Mutating an antibody against ribosomal protein bS6

The target is small ribosomal subunit protein bS6 from the Patescibacteria group, possibly a single domain of it: MAKHGFYAKIKVTFMQYELVLVVKVGSDIAKASEAVKDLLEKTGYSIAVNEDWGKKKLAYPLKKQTEGHYLYFTIAGTVNPNLLHTKFKQDESILRMLVVRKEEEQNNNQIVK

The starting antibody Fv, with heavy (HC) and light (LC) chains each numbered sequentially, is: VH: EVQLVQSGAEVKKPGASVKVSCKASGYDIGAYATYWVRQAPGQGLEWIGEIFKYFGILNFNEKFKSRATLTVDTSTSTAYLELSSLRSEDTAVYYCARIGEHNYWGQGTLVTVSS VL: DIQMTQSPSSLSASVGDRVTITCKASQNDDIIIAWFQQKPGKAPKGLIRSAVILYSGVPSRFSGSGSGTDFTLTISSLQPEDFATYYCQQRYLDEVTFGQGTKVEIK

Predicted structure:
């Protein structure tokens, strides 16, 4: 490397998360999935995995529902996805959002020639 | 094919209102955020606000919040910006956009405010 | 109320030059940085999101980086089609702000 650290860029750290959304049964699941993906991308996330886990019984009622349609995502980004809670709670069709950090920080400081 | 087509140029007097339309084709406009940006002659880009119908998200640049109204009509696949109490400094090209993995921008709508 | 400070406001460069444009964000937490290109008479075009991720179809000569509140767009080898005005954009929470722009002109 040329100069000590002067050409090195501070790493933009992408953290990985698992995101589970519980959607109201009877909703347009395809539209919900599209909208969630667009929201995630606009809030700075890349989506690595998107799985439709289908309809499941809930362990306890959510918004008067006893079943939900589960959508699973693995996402990566630079902000904490808990900031998405306020976005989702205004949507009557989204019963619950669960987010769990998956992996340690990833260095992405690249010195490109 | 995703496309955003805006309404034509408008000339308005100070104090009037303008309503710019942005018709989306090739996707469900309610499932994606729509961005509104303007550019005064010789000036930079200025964010007006965004609407994401599916999530009920409506955010504004504070400068425009009292005068701007953003709506989406999913039945006509059209987003609207209405700006009221127009002043000469509102003269600009107004753009709608869907910005994500791909960039889709309307062609722009020139709004001229003059007496 | 958040302002982006973008520099320089203009620059002259030749084809093949390395061009660097900087933008100072107002916050260093939960900031989402994007970069846009605009040619005269045309709508803007997104280049980079999340400070470092190229949008689809953007040439690899474009790259982004960040340091604290300082963010950089680099064009490694300027091409004729790259003469344009460049804008940074910051999102912090529900607020979006553009920098004032950097005009890249032929030397």
């Amino acid at each position: 490397m040329a100069k000590h650290g002067f050409y090195a860029k501070i790493k933009v750290t992408f953290m990985q998360y698992e995101l589970v959304l519980v959607v109201k049964v009877g909703s347009d699941i395809a539209k919900a999935s599209e909208a969630v993906k667009d929201l995630l991308e606009k809030t700075g996330y890349s989506i690595a995995v998107n799985e439709d886990w289908g309809k499941k019984k809930l362990a306890y009622p959510l918004k008067k529902q006893t079943e939900g349609h589960y959508l699973y995502f693995t996402i990566a980004g630079t902000v904490n996805p808990n900031l998405l809670h306020t976005k989702f709670k205004q949507d009557e069709s989204i019963l619950r959002m669960l987010v769990v950090r998956k992996e340690e920080e990833q260095n992405n400081n690249q010195i490109v020639k | 094919e995703v496309q955003l087509v805006q309404s034509g140029a408008e000339v308005k007097k100070p104090g009037a209102s303008v309503k710019v339309s942005c018709k989306a084709s090739g996707y469900d406009i309610g499932a994606y955020a729509t961005y509104w940006v303007r550019q005064a002659p010789g000036q930079g880009l200025e964010w007006i606000g965004e609407i994401f119908k599916y999530f009920g998200i409506l955010n504004f640049n504070e400068k425009f919040k009292s005068r701007a109204t953003l709506t989406v009509d999913t039945s006509t696949s059209t987003a609207y910006l209405e700006l009221s109490s127009l002043r000469s400094e509102d003269t600009a090209v107004y753009y709608c956009a869907r910005i994500g993995e791909h960039n889709y921008w309307g062609q722009g709508t020139l709004v001229t405010v003059s007496s | 109320d958040i302002q982006m400070t973008q520099s320089p406001s203009s620059l002259s460069a030749s084809v093949g030059d390395r061009v660097t444009i900087t933008c100072k964000a107002s916050q260093n937490d939960d900031i989402i940085i994007a970069w846009f290109q605009q040619k005269p008479g045309k709508a803007p075009k997104g280049l980079i999101r999340s400070a470092v991720i190229l949008y689809s179809g953007v040439p690899s000569r474009f790259s982004g980086s960040g340091s604290g509140t300082d963010f950089t767009l680099t064009i490694s080898s300027l091409q004729p089609e790259d003469f344009a005005t460049y804008y940074c954009q910051q999102r912090y929470l529900d607020e979006v702000t553009f920098g004032q722009g950097t005009k890249v002109e032929i030397k």

Nothing here is measured: every structure and every effect on binding is a model's prediction.

1. Would you expect HC Y54G to bind less well than the starting design? Yes, far weaker binding is predicted. In CDR-H2, HC Tyr54 rests on target helix residues Lys31, Ala32 and Ala35 and hydrogen-bonds to target Ser93. Glycine has no side chain to do either job, which may explain why the variant finds no reliable pose.

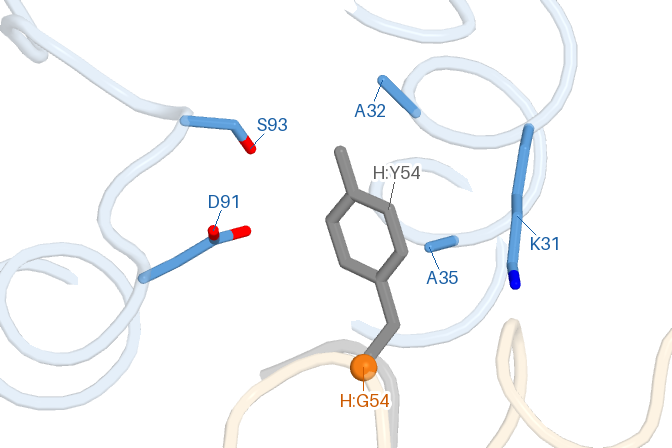
HC Y54G overlaid on the earlier pose near target Lys31, Ala32, Ala35 and Ser93, with the old side chain gray, the new orange and the target blue. Throughout, dashed lines are the polar contacts of just the one model drawn; the text goes by what most predictions agree on, which may be fewer bonds.

2. Suppose someone claims that HC A31E with LC S50V impairs recognition. True? True, and severely, by prediction. HC Ala31 in CDR-H1 touches target Lys31, while LC Ser50 in CDR-L2 hydrogen-bonds to the backbone of target Gly44. Glutamate might suit a lysine, but target Glu34 is also near, and valine lacks serine's hydroxyl. The model cannot place this variant confidently, and either mutation could be responsible.

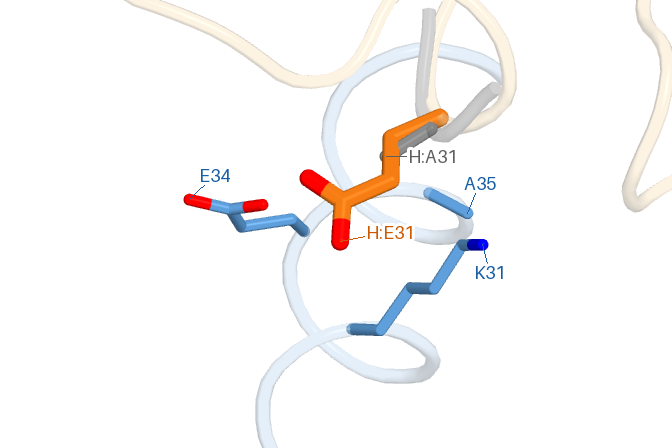
HC A31E overlaid on the earlier pose, with target Lys31, Glu34 and Ala35.

3. Is HC Y32W with LC R49Q a good or bad idea? Bad: modelled binding drops sharply. HC Tyr32 in CDR-H1 lies against target Asp38, and framework residue LC Arg49 hydrogen-bonds to the backbone of target Tyr45. Tryptophan may be too bulky, or glutamine too short, but no dependable pose emerges to tell us.

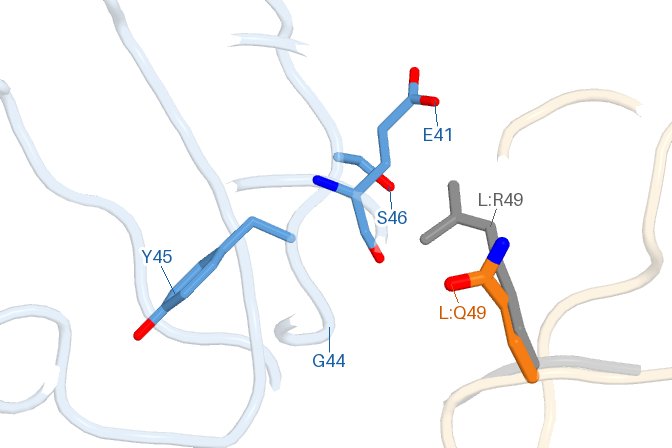
LC R49Q overlaid on the earlier pose, with target Glu41, Gly44, Tyr45 and Ser46.

4. What happens to affinity with HC Y32F alone? Predicted affinity falls. Phenylalanine keeps the ring that meets target Asp38, yet the pose becomes uncertain. Only the hydroxyl is gone, so it probably matters beside this acidic stretch of helix, though the starting contacts do not show how.

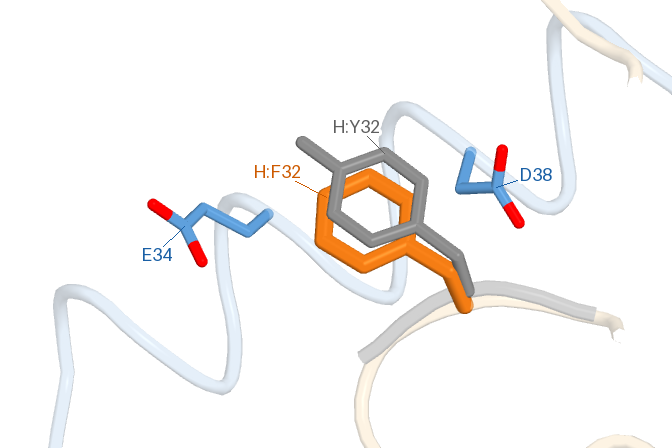
HC Y32F with target Glu34 and Asp38.

5. Could HC Y32E with LC I32G boost binding? No, it is expected to reduce binding greatly, and no convincing pose forms. Glutamate would bring negative charge toward target Asp38. In CDR-L1, glycine removes the side chain with which LC Ile32 touches target Thr43 and Val79. Both are plausible costs.

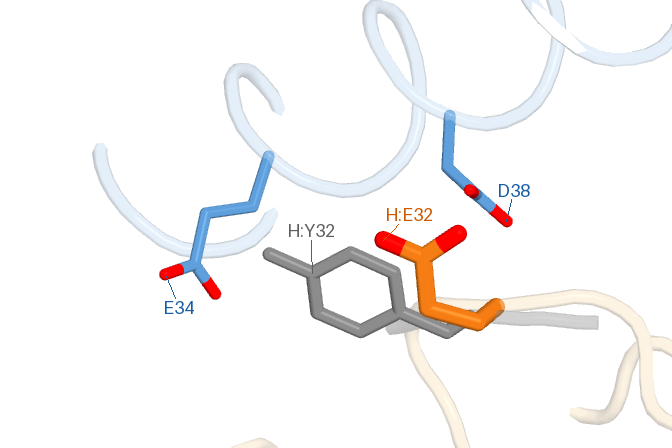
HC Y32E overlaid on the earlier pose, with target Glu34 and Asp38.

6. Should we anticipate weaker binding from HC D28R with LC R49T? Yes, much weaker in the model, which settles on no pose. HC Asp28 in CDR-H1 forms a salt bridge with target Lys31, and arginine would turn that attraction into repulsion. Threonine, meanwhile, probably cannot reach the target Tyr45 backbone as LC Arg49 does.

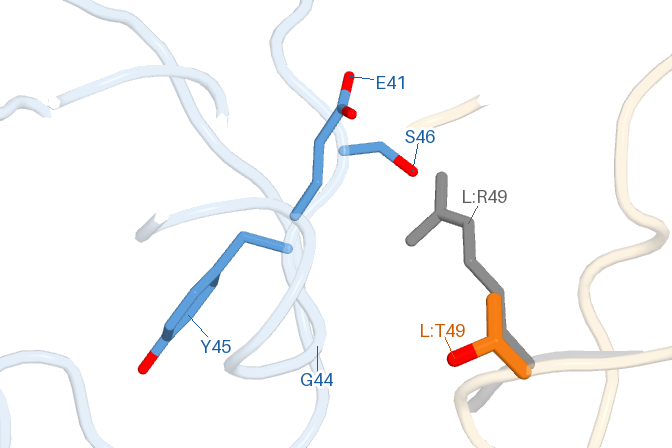
LC R49T overlaid on the earlier pose, with target Glu41, Gly44, Tyr45 and Ser46.

7. HC Y32K with LC D94W would impair recognition: true or false? True, the predicted loss is large. Lysine might complement target Asp38, but it gives up the tyrosine ring. Tryptophan cannot keep the salt bridge between LC Asp94 in CDR-L3 and target Lys87. The pose is unreliable, and we cannot separate the two effects.

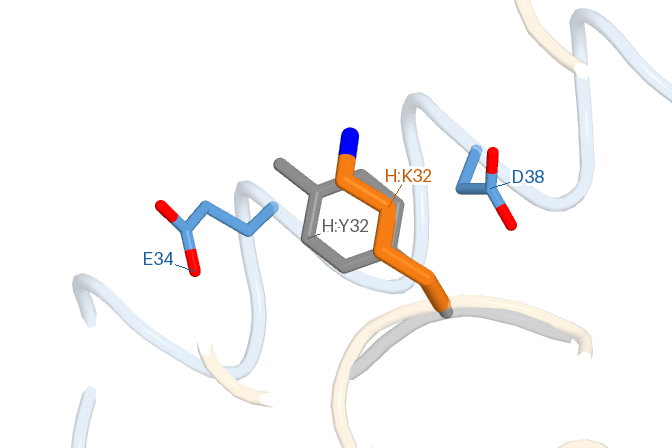
HC Y32K overlaid on the earlier pose, with target Glu34 and Asp38.

8. How about HC A31L with HC G100S, good idea or bad? Good: computed affinity rises. Where HC Ala31 meets only target Lys31, leucine also covers Glu34 and Ala35. In CDR-H3, HC Gly100 merely grazes target Glu41 and Lys42, whereas serine nestles against both and hydrogen-bonds to Asp38.

Nearby, HC Tyr32 gains a hydrogen bond to target Glu34, HC Asp28 and Tyr54 stop packing against target Lys31, and HC Glu101 trades its backbone hydrogen bond to target Glu41 for packing. Fuller coverage of the helix probably explains the gain. Both mutations carry forward in the best design so far.

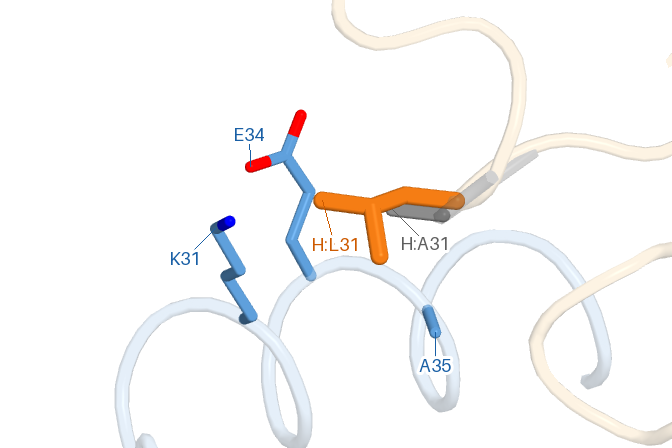
HC A31L with target Lys31, Glu34 and Ala35.

9. What does introducing HC Y35R do to affinity? Predicted affinity falls far below that of the best design so far, with no trustworthy pose. HC Tyr35 in CDR-H1 only brushes target Lys42, so little direct contact is at stake. Arginine may repel that lysine or disturb the antibody's own packing.

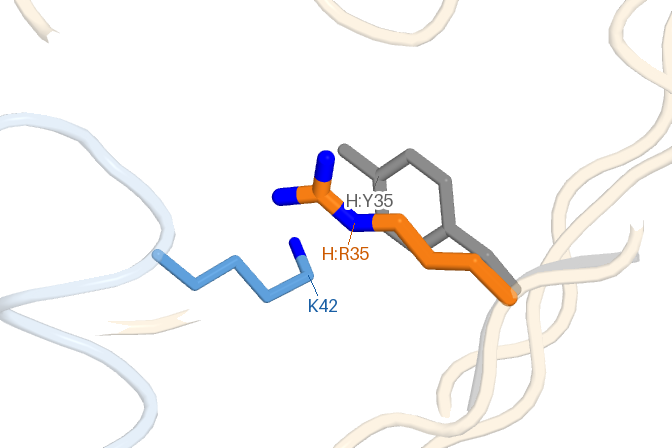
HC Y35R with target Lys42.

10. Might HC L31I with LC I32L strengthen binding? No, a large decline is predicted. HC Ile31 touches the same target residues as leucine: Lys31, Glu34 and Ala35. LC Leu32 keeps target Thr43 and adds Val79. These contacts do not explain the loss, a reminder that even swapping isomers can be costly.

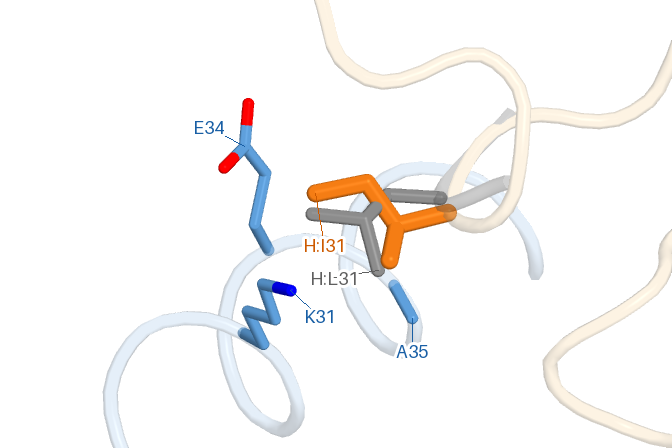
HC L31I with target Lys31, Glu34 and Ala35.

11. Would you anticipate HC F55L with HC G56A binding less well than the best design so far? Yes, weaker binding is computed, in a different pose. In CDR-H2, HC Phe55 sits against target Ala35, Val36, Leu39 and Phe88, while HC Gly56 scarcely reaches target Gln90. Leucine instead meets target Val20 and Leu98 and makes a backbone hydrogen bond with Tyr70. Alanine touches target Leu58 and Tyr60 and pairs backbones with Ala59. The ring, the glycine's flexibility or both may help hold the original pose.

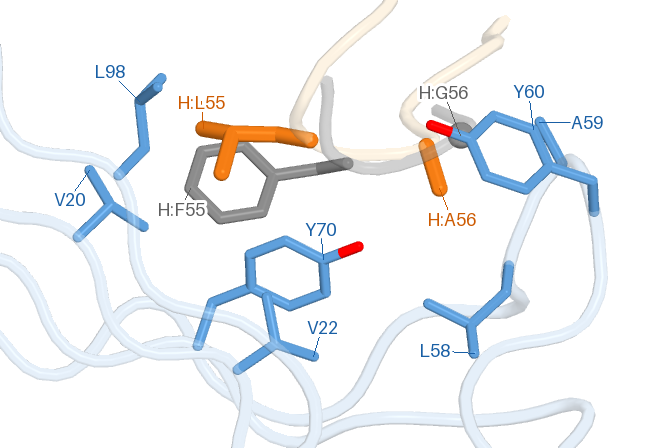
HC F55L and G56A, with the old binder overlaid on the new pose, near target Val20, Leu58, Ala59, Tyr60, Tyr70 and Leu98.

12. Is it true that HC L31I with HC S100G impairs recognition? It is, according to the model. Isoleucine keeps target Lys31 and Glu34 but misses Ala35. Glycine gives up serine's hydrogen bond to target Asp38 and makes no stable contact. This fits the idea that helix coverage matters, without isolating either position.

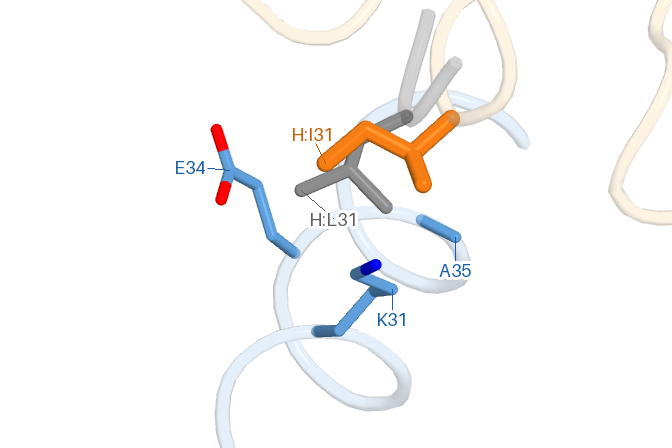
HC L31I beside target Lys31, Glu34 and Ala35.

13. Good idea or bad: HC Y54F with LC D30S? Bad, as predicted binding drops. Phenylalanine preserves the tyrosine's contacts with target Ala32 and Ala35. In CDR-L1, LC Asp30 leans on target Val79 and Leu83, while the shorter serine only skims Val79. That is the visible loss, though the missing tyrosine hydroxyl could also contribute.

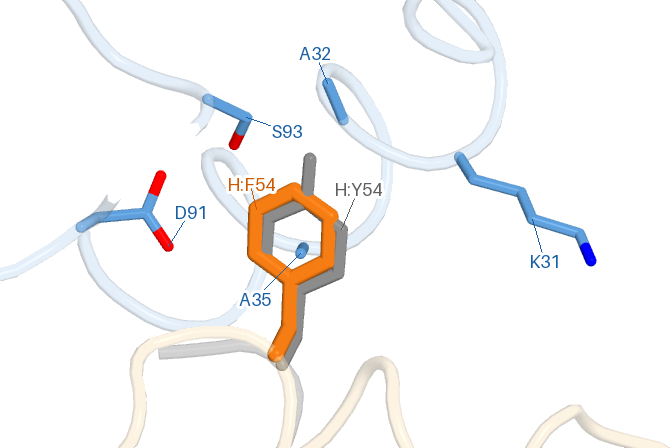
HC Y54F with target Lys31, Ala32, Ala35 and Ser93.

14. Where does affinity go with HC L31E and HC F52Y? Steeply down in the prediction, and the pose becomes uncertain. Glutamate replaces leucine's nonpolar cover with a like charge beside target Glu34. HC Phe52 in CDR-H2 fits against target Ala35, Asp38, Leu39 and Lys42, where an added hydroxyl may lack room.

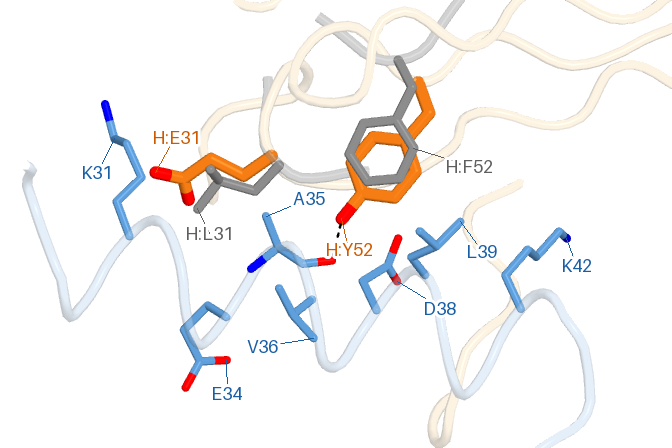
HC F52Y and L31E with target Lys31, Glu34, Ala35, Asp38, Leu39 and Lys42.

15. Could HC E101K boost binding? Yes, the model expects an improvement. HC Glu101 in CDR-H3 presses against target Glu41, bringing two negative charges together. Lysine keeps the contact with the opposite charge. No salt bridge appears, so relief of repulsion is the likely reason. The mutation is kept.

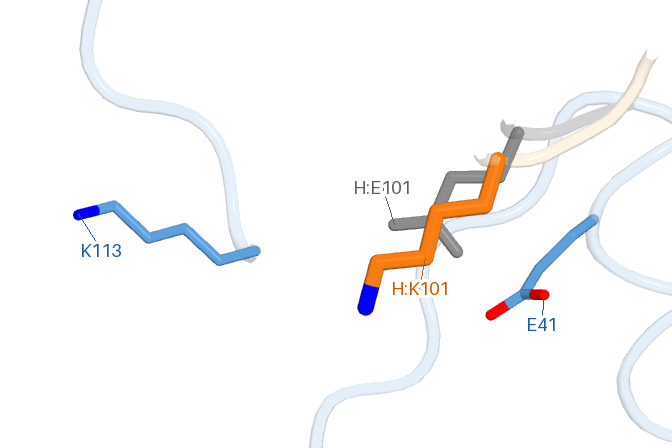
HC E101K with target Glu41 and Lys113.

The best design overall combines HC A31L, G100S and E101K. It has a confidently modelled interface and is predicted to bind far better than the start: VH: EVQLVQSGAEVKKPGASVKVSCKASGYDIGLYATYWVRQAPGQGLEWIGEIFKYFGILNFNEKFKSRATLTVDTSTSTAYLELSSLRSEDTAVYYCARISKHNYWGQGTLVTVSS VL: DIQMTQSPSSLSASVGDRVTITCKASQNDDIIIAWFQQKPGKAPKGLIRSAVILYSGVPSRFSGSGSGTDFTLTISSLQPEDFATYYCQQRYLDEVTFGQGTKVEIK

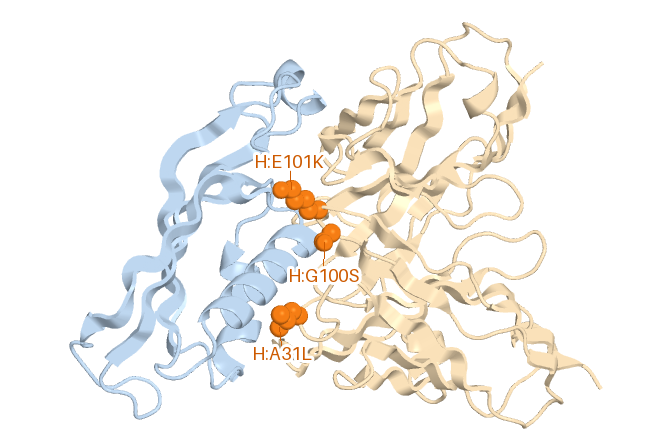
The final complex, with the target pale blue, the binder pale orange and side chains that differ from the start as orange spheres.

So what does this target want? The predictions favor broad coverage of its helix from Lys31 to Thr43. HC Phe52, Tyr54 and Phe55 supply aromatic rings around target Ala35, and HC Leu31 adds nonpolar bulk. The helix's acidic residues appear to suit hydrogen-bond donors and positive charge: HC Tyr32 at Glu34, HC Ser100 at Asp38 and HC Lys101 at Glu41. Target Lys42 and Lys87 pair with acids, HC Glu50 and LC Asp94. LC Ile32 covers target Thr43 and Val79, LC Ser50 bonds to the Gly44 backbone, and LC Val52 and Ile53 offer nonpolar contact to Phe14.

The predictions argue against stripping the side chain from HC Tyr54, removing the hydroxyl of HC Tyr32, and placing arginine at HC 35 or glutamate at HC 101. Glutamate or isoleucine at HC 31 and replacements for LC Arg49 or Ile32 also look unpromising, though these appear only alongside other mutations.